Mutational analysis of a nanobody against a Faecalibacterium DUF3224 domain-containing protein

Target, the DUF3224 domain-containing protein (possibly one domain of it): MTEHRYQIQVSTQLGMRRGTLTWTEQGSALQGTLHFLHRANPFSGQVCSAGRRAFSGQIQTLVSRIPYQADCVLAGSGLTGTFHTASGDYSIVGEAFGPESTLSEETT

Starting nanobody, 114 residues: QVQLVESGGGLVQAEGSLRLSCLVSGDIPGNYLMGWYRQAPGKQREFVARIWSTDDTNYADSVRGRFTISKDNSKKTLYLQMGSLQPEDTAVYYCRLLSPGSYWGQGTQVTVSS

Backbone model:
């Protein structure tokens, strides 16, 4: 299984917040962890066409758990997407990182 | 539509300095990251430096301490200050914006002579 790892930034009601997405893919299924707000939040979802990934889970905050659906697009080393929640949509941007010291970008 | 236009490339002697600029046309949302990448002839495009909309930065190991990425939000311009240039820094340098979408500039040539 290939592990995917992205540094991300999420636009929240409280400003920009950093996190990481890590997941593995098996066929069209994906499972992973969103490290965000000092918590590890598991998620699961689907590998879709054209670099798309759709997944859902919950984000643990100090006072609540926030269910979300995420829609992301992978383009080379880049990631863009949205967390969809009952309180609104929150944008995601990110870039891959790993054991390698230099990230490669997509070539088509 | 967003467009990126790099400038500031050229020929410079080793140990010299250059400043690259990348002008962004169009709307930039509040959540983004921008970066500089480079591609030498016959090599893959490689990451150089990145700056997040929060002004946090990351650098490739090969340029850390020599290059500085910055931005000017009022001018919608990304900069790369390159110091202590060496011949291995010779490449086409590309600006990239990641926002809702992924955008590239057309590149600017940097040539470092010994």

The site lay mainly on target strands, spanning Q7 to R18, A75 to T80 and S91 to E95. Residues are numbered sequentially along each chain, not by an antibody scheme. In the starting design, the nanobody's N31 in CDR1 hydrogen-bonded to target Q9 and S91. In CDR2, W52 lay across the strands, S53 and T54 hydrogen-bonded to target Q9, and R50 and D56 formed salt bridges with target E95 and R18, respectively. CDR3 reached target A75, S77 and G78 through R96 and L98.

All structures and binding effects described here, however plausible, were computed and not measured. Each variant was built by mutating the best design so far and was compared with it.

1. The first variant combined S to F at position 53 in CDR2 with S to H at position 99 in CDR3, and was predicted to impair binding severely. S53 had hydrogen-bonded to target Q9, while S99 only grazed target T80 and V93. The variant could not be placed reliably on the target. Lost hydrogen bonding or added bulk may have been responsible, but the two mutations could not be separated.

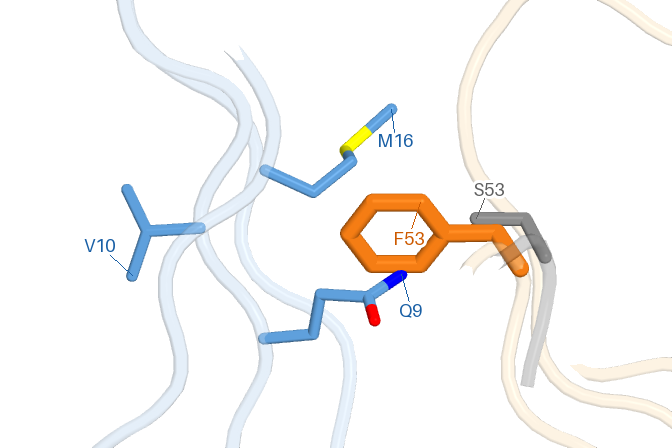
S to F at position 53, overlaid on the earlier design's pose, with the old side chain in gray, the new one in orange and target Q9, V10 and M16 in blue. The close-ups each come from a single predicted structure, whose polar contacts are dashed; the text counts only contacts that most of the models share.

2. S to V at position 102 in CDR3 was predicted to improve binding. Both residues made only light contact with target A75, so the contacts offered little explanation, although a nonpolar valine may suit an alanine neighbor better than a hydroxyl does. Elsewhere, the backbones of nanobody Y32 and S53 gained hydrogen bonds to target Q9. V102 was carried forward.

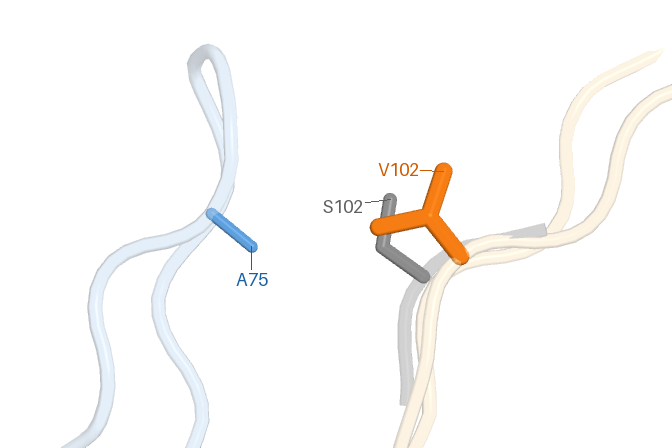
S to V at position 102, beside target A75.

3. With N to Q at position 58 in CDR2, binding was predicted to improve. The asparagine had scarcely reached target Q7, whereas the glutamine hydrogen-bonded to it, probably because its extra methylene brought the amide within range. The two backbone bonds gained in variant 2 disappeared, but nanobody T54 bonded to target Q9 and L33 packed against target E95. The design with Q58 and V102 became the best so far.

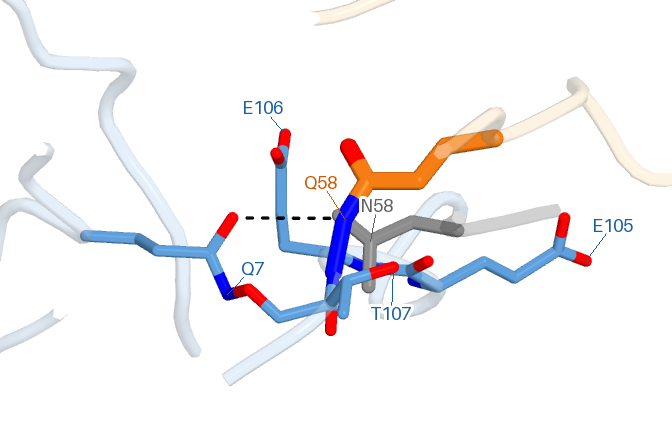
N to Q at position 58, with target Q7, E105, E106 and T107.

4. R to S at position 50 in CDR2 was predicted to impair binding. The arginine had both rested against target E95 and formed a salt bridge with it, while the short, uncharged serine made only marginal contact. Leaving this carboxylate without one of its positive partners was the likely cost, and R50 was retained.

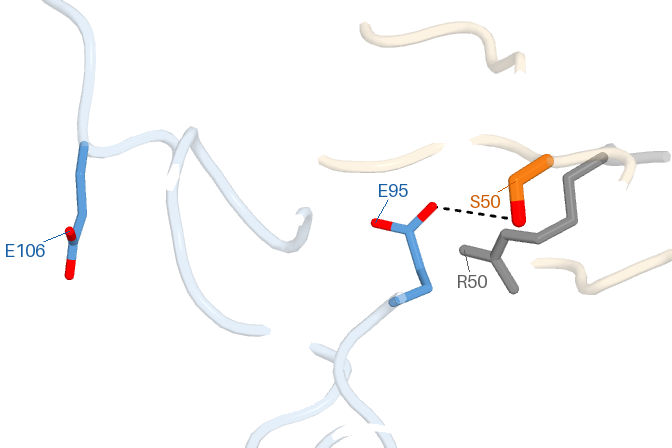
R to S at position 50, with target E95 and E106.

5. Mutating Q to E at position 58 was predicted to impair binding. The glutamate kept a hydrogen bond to target Q7, so that bond alone was not sufficient. A negative charge may have been unfavorable near the acidic target residues E105 and E106, and nanobody T54 also lost its bond to target Q9. Q58 stayed.

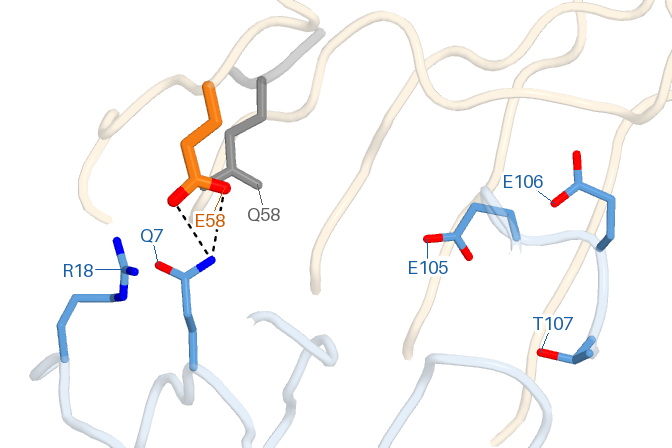
Q to E at position 58, with target Q7, R18, E105 and E106.

6. V to L at position 102 was predicted to impair binding. In the best design so far, V102 had settled against target A75, and leucine packed on the same residue, leaving no lost contact to explain the result. Leucine branches one carbon farther from the backbone and may have fitted less well despite being similarly nonpolar. Valine was kept.

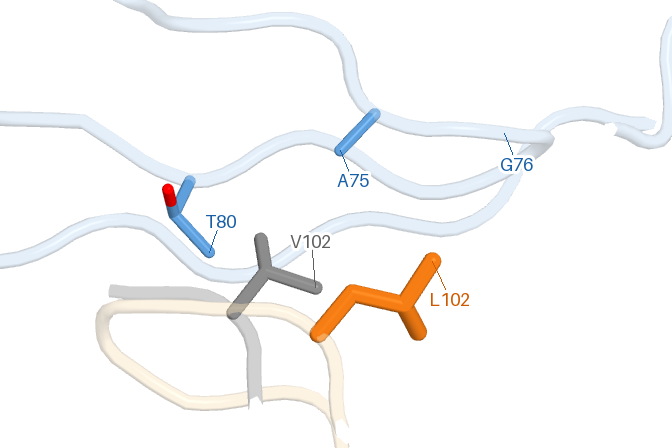
V to L at position 102, with target A75, G76 and T80.

7. Together, S to D at position 53 and L to P at position 98 in CDR3 were predicted to impair binding. D53 preserved the hydrogen bond to target Q9, though nanobody T54 lost its own. L98 had covered target G78 and T80, whereas the proline lay against target E95. Either the new charge or the altered CDR3 packing could have been at fault, and neither mutation was adopted.

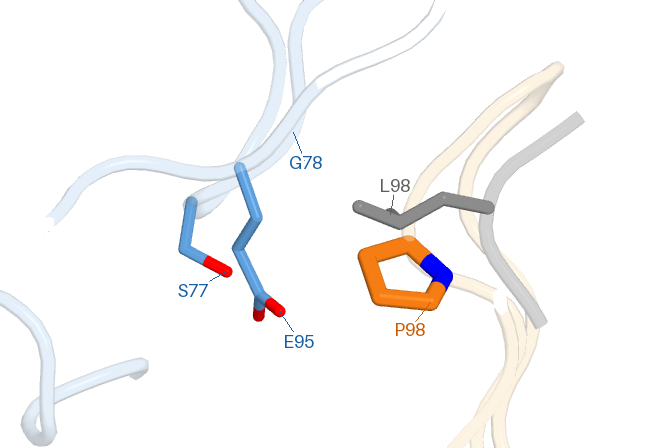
L to P at position 98, with the old binder overlaid on the new pose and target S77, G78 and E95 shown.

8. G to H at position 101 in CDR3 was predicted to leave binding essentially unchanged. The glycine had brushed target T80, and the histidine found no lasting partner. The nanobody shifted on the target, and the backbone of its P100 gained a hydrogen bond to target T80, with no net benefit. The mutation was not kept.

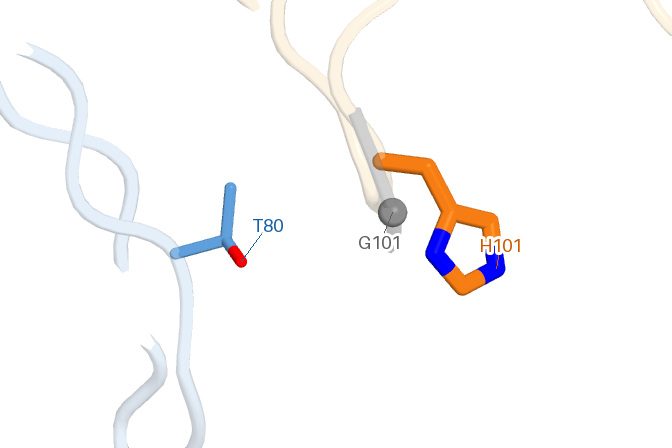
G to H at position 101, near target T80.

9. For L to I at position 98, little change in binding was predicted. Isoleucine packed against target V93 and E95 in place of G78 and T80, and nanobody R96 gained a hydrogen bond to the backbone of target A75. An aliphatic side chain of the same size could apparently trade one patch for another. L98 remained in place.

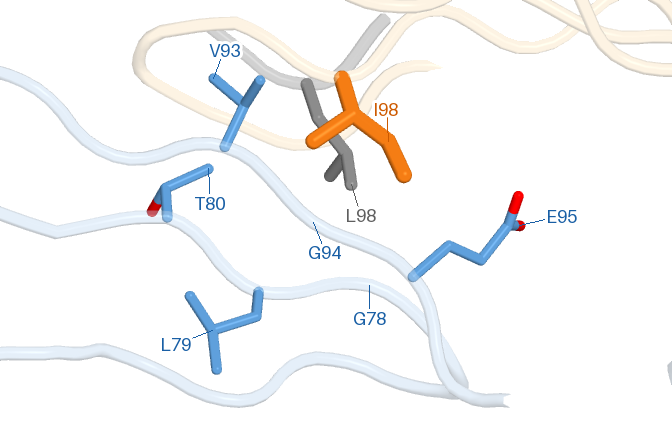
L to I at position 98, with target G78, T80, V93 and E95.

10. W to Y at position 52 in CDR2 was predicted to impair binding greatly. The tryptophan had spanned target Q7, Q9, R18 and V93, and with tyrosine no dependable binding arrangement emerged. Aromatic character alone seemed insufficient: the broad indole probably covered these neighboring strands in a way that a single ring could not. W52 was retained.

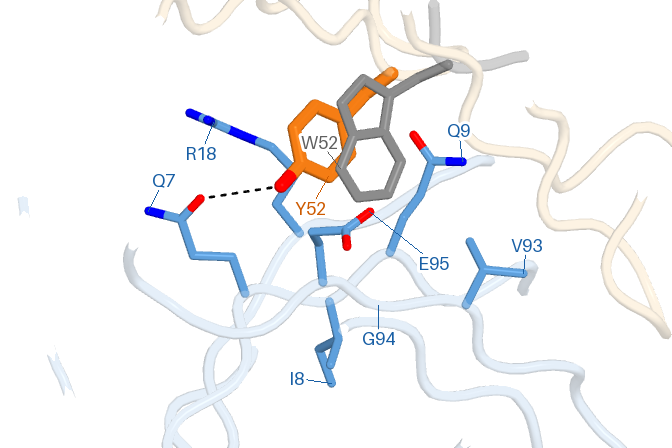
W to Y at position 52, with target Q7, Q9, R18 and V93.

11. L to F at position 98 was predicted to impair binding substantially. Phenylalanine still contacted target G78 but exchanged T80 for E95, and nanobody R96 lost the salt bridge it had by then formed with target E95. Since isoleucine had given up T80 without penalty, the likelier problem was a large, rigid ring disturbing its neighbors. The variant was discarded.

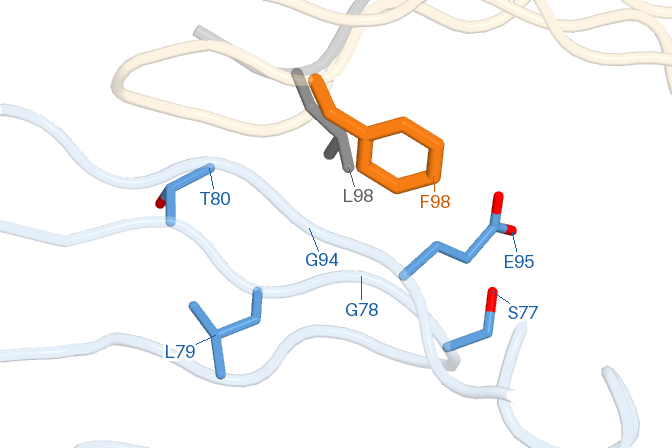
L to F at position 98, with target G78, T80 and E95.

12. Q to K at position 58 was predicted to impair binding. Lysine lost the hydrogen bond to target Q7 and only skimmed target E95 and L103, forming no salt bridge despite the acidic surroundings. Nanobody W52 also lost contact with target Q7, and R96 its bridge to target E95. With both charges disfavored, a neutral amide of sufficient reach appeared to suit this position, and Q58 was kept.

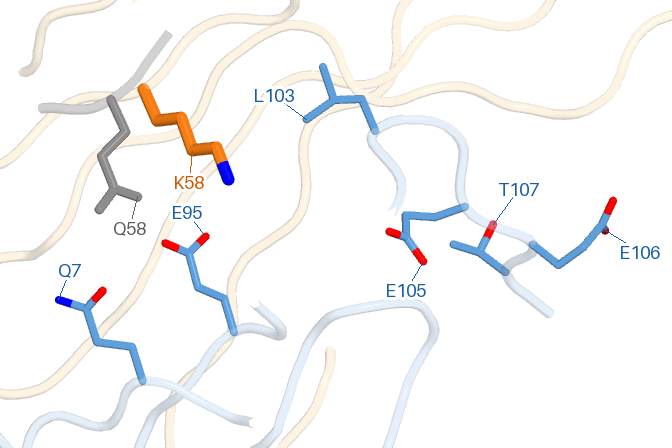
Q to K at position 58, with target Q7, E95, L103 and E105.

13. With N to F at position 31 in CDR1, binding was predicted to be severely impaired. The asparagine had hydrogen-bonded to both the backbones and the side chains of target Q9 and S91, while nestling against target S11, M16 and V93. No credible complex was obtained with phenylalanine, whose side chain cannot make these bonds and was probably too large for the space. N31 stayed.

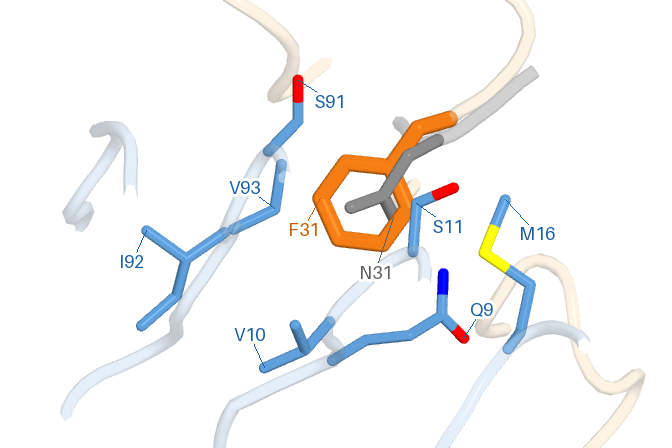
N to F at position 31, with target Q9, S11, M16, S91 and V93.

14. L to N at position 98 was predicted to impair binding. Asparagine left target G78 and T80 and formed hydrogen bonds to target E95 and the backbone of G94. These bonds evidently did not repay the lost nonpolar packing, perhaps because an amide must give up bonds to water on entering an interface. The mutation was dropped.

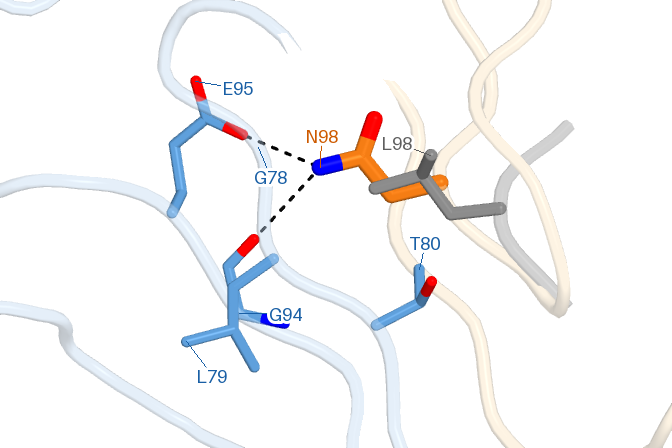
L to N at position 98, with target G78, T80, G94 and E95.

15. Y to Q at position 59 in CDR2 was predicted to have no appreciable effect on binding. Neither residue contacted the target consistently, which suggested that this position contributed little to the interface despite adjoining Q58. The tyrosine was left in place.

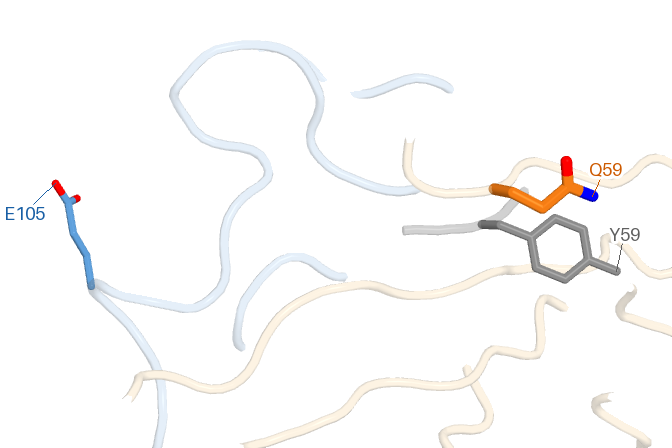
Y to Q at position 59, with target E105.

16. G to S at position 30 in CDR1, combined with P to N at position 100 in CDR3, was predicted to improve binding. The glycine had lightly touched target M16, and the serine lightly touched both S11 and M16. Neither residue at position 100 had a stable target contact. These small differences did not explain the gain, which may have reflected loop conformation and could not be assigned to either mutation. Both were carried forward.

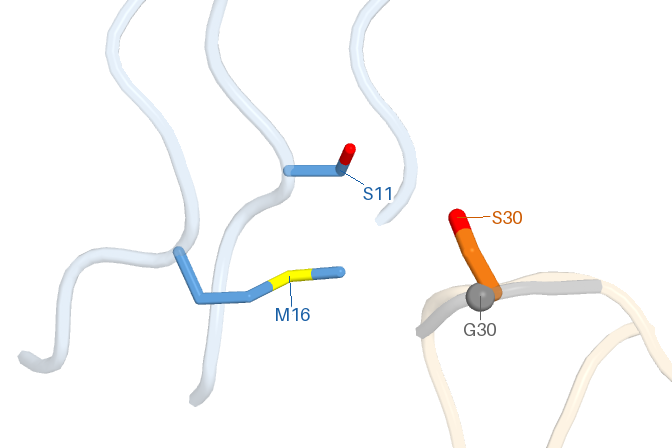
G to S at position 30, with target S11 and M16.

17. V to I at position 102 was predicted to leave binding about the same. Isoleucine kept the packing against target A75 and extended it to T80, without a net gain. Unlike leucine, it shares valine's branching at the beta carbon, which may explain why it was tolerated. V102 was retained.

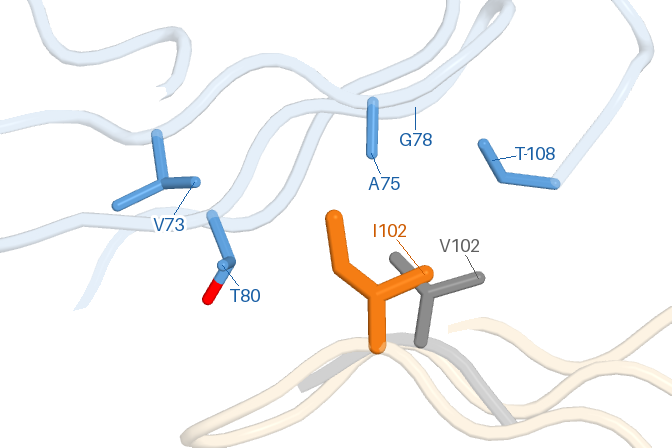
V to I at position 102, with target A75 and T80.

18. L to G at position 98 was predicted to impair binding markedly. Removing the side chain abolished the packing on target G78 and T80 and left only a faint contact with target V93. Nanobody R50 also lost its salt bridge to target E95, and T54 its hydrogen bond to target Q9. An unfilled space and a more flexible CDR3 may have loosened the wider interface. L98 was kept.

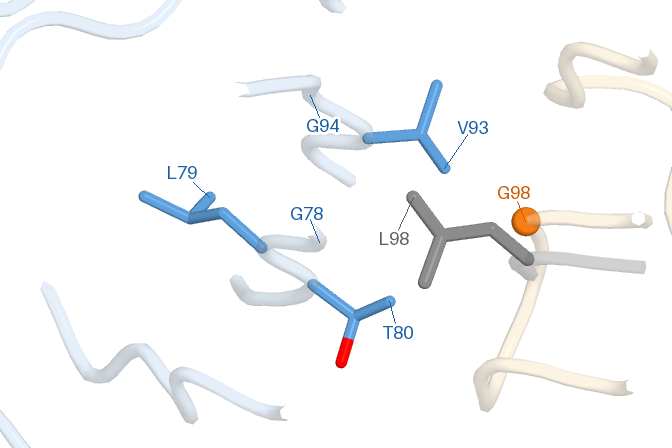
L to G at position 98, with target G78, T80 and V93.

The best design overall was variant 16, which carried G to S at position 30, N to Q at position 58, P to N at position 100 and S to V at position 102. Its interface was modelled with confidence, and it was predicted to improve binding greatly over the starting nanobody.

Final nanobody: QVQLVESGGGLVQAEGSLRLSCLVSGDIPSNYLMGWYRQAPGKQREFVARIWSTDDTQYADSVRGRFTISKDNSKKTLYLQMGSLQPEDTAVYYCRLLSNGVYWGQGTQVTVSS

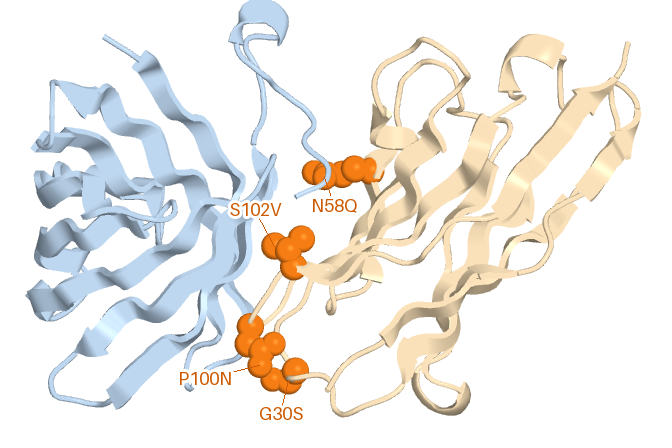
The final complex, with the target in pale blue, the nanobody in pale orange and the side chains that differ from the start as orange spheres.

For this target, the predictions favored a binder anchored by a compact amide, N31, bonding to target Q9 and S91, and by a broad aromatic, W52, covering target Q7, Q9, R18 and V93. A positive R50 was preferred opposite target E95, and a neutral Q58 long enough to reach target Q7. The final model also used S53 and T54 to bond to target Q9, D56 to pair with target R18, and R96 to engage target S77 and E95, although none of these was tested alone. In CDR3, the predictions favored a medium-sized aliphatic residue at position 98 (leucine or isoleucine) and a beta-branched nonpolar one at position 102 (valine or isoleucine) against target A75. S30 and N100 were favored as a pair. The changes predicted to be worth avoiding were a bulky ring at position 31, a smaller ring at 52, loss of the arginine at 50, either charge at 58, leucine at 102, and an aromatic, polar or absent side chain at 98.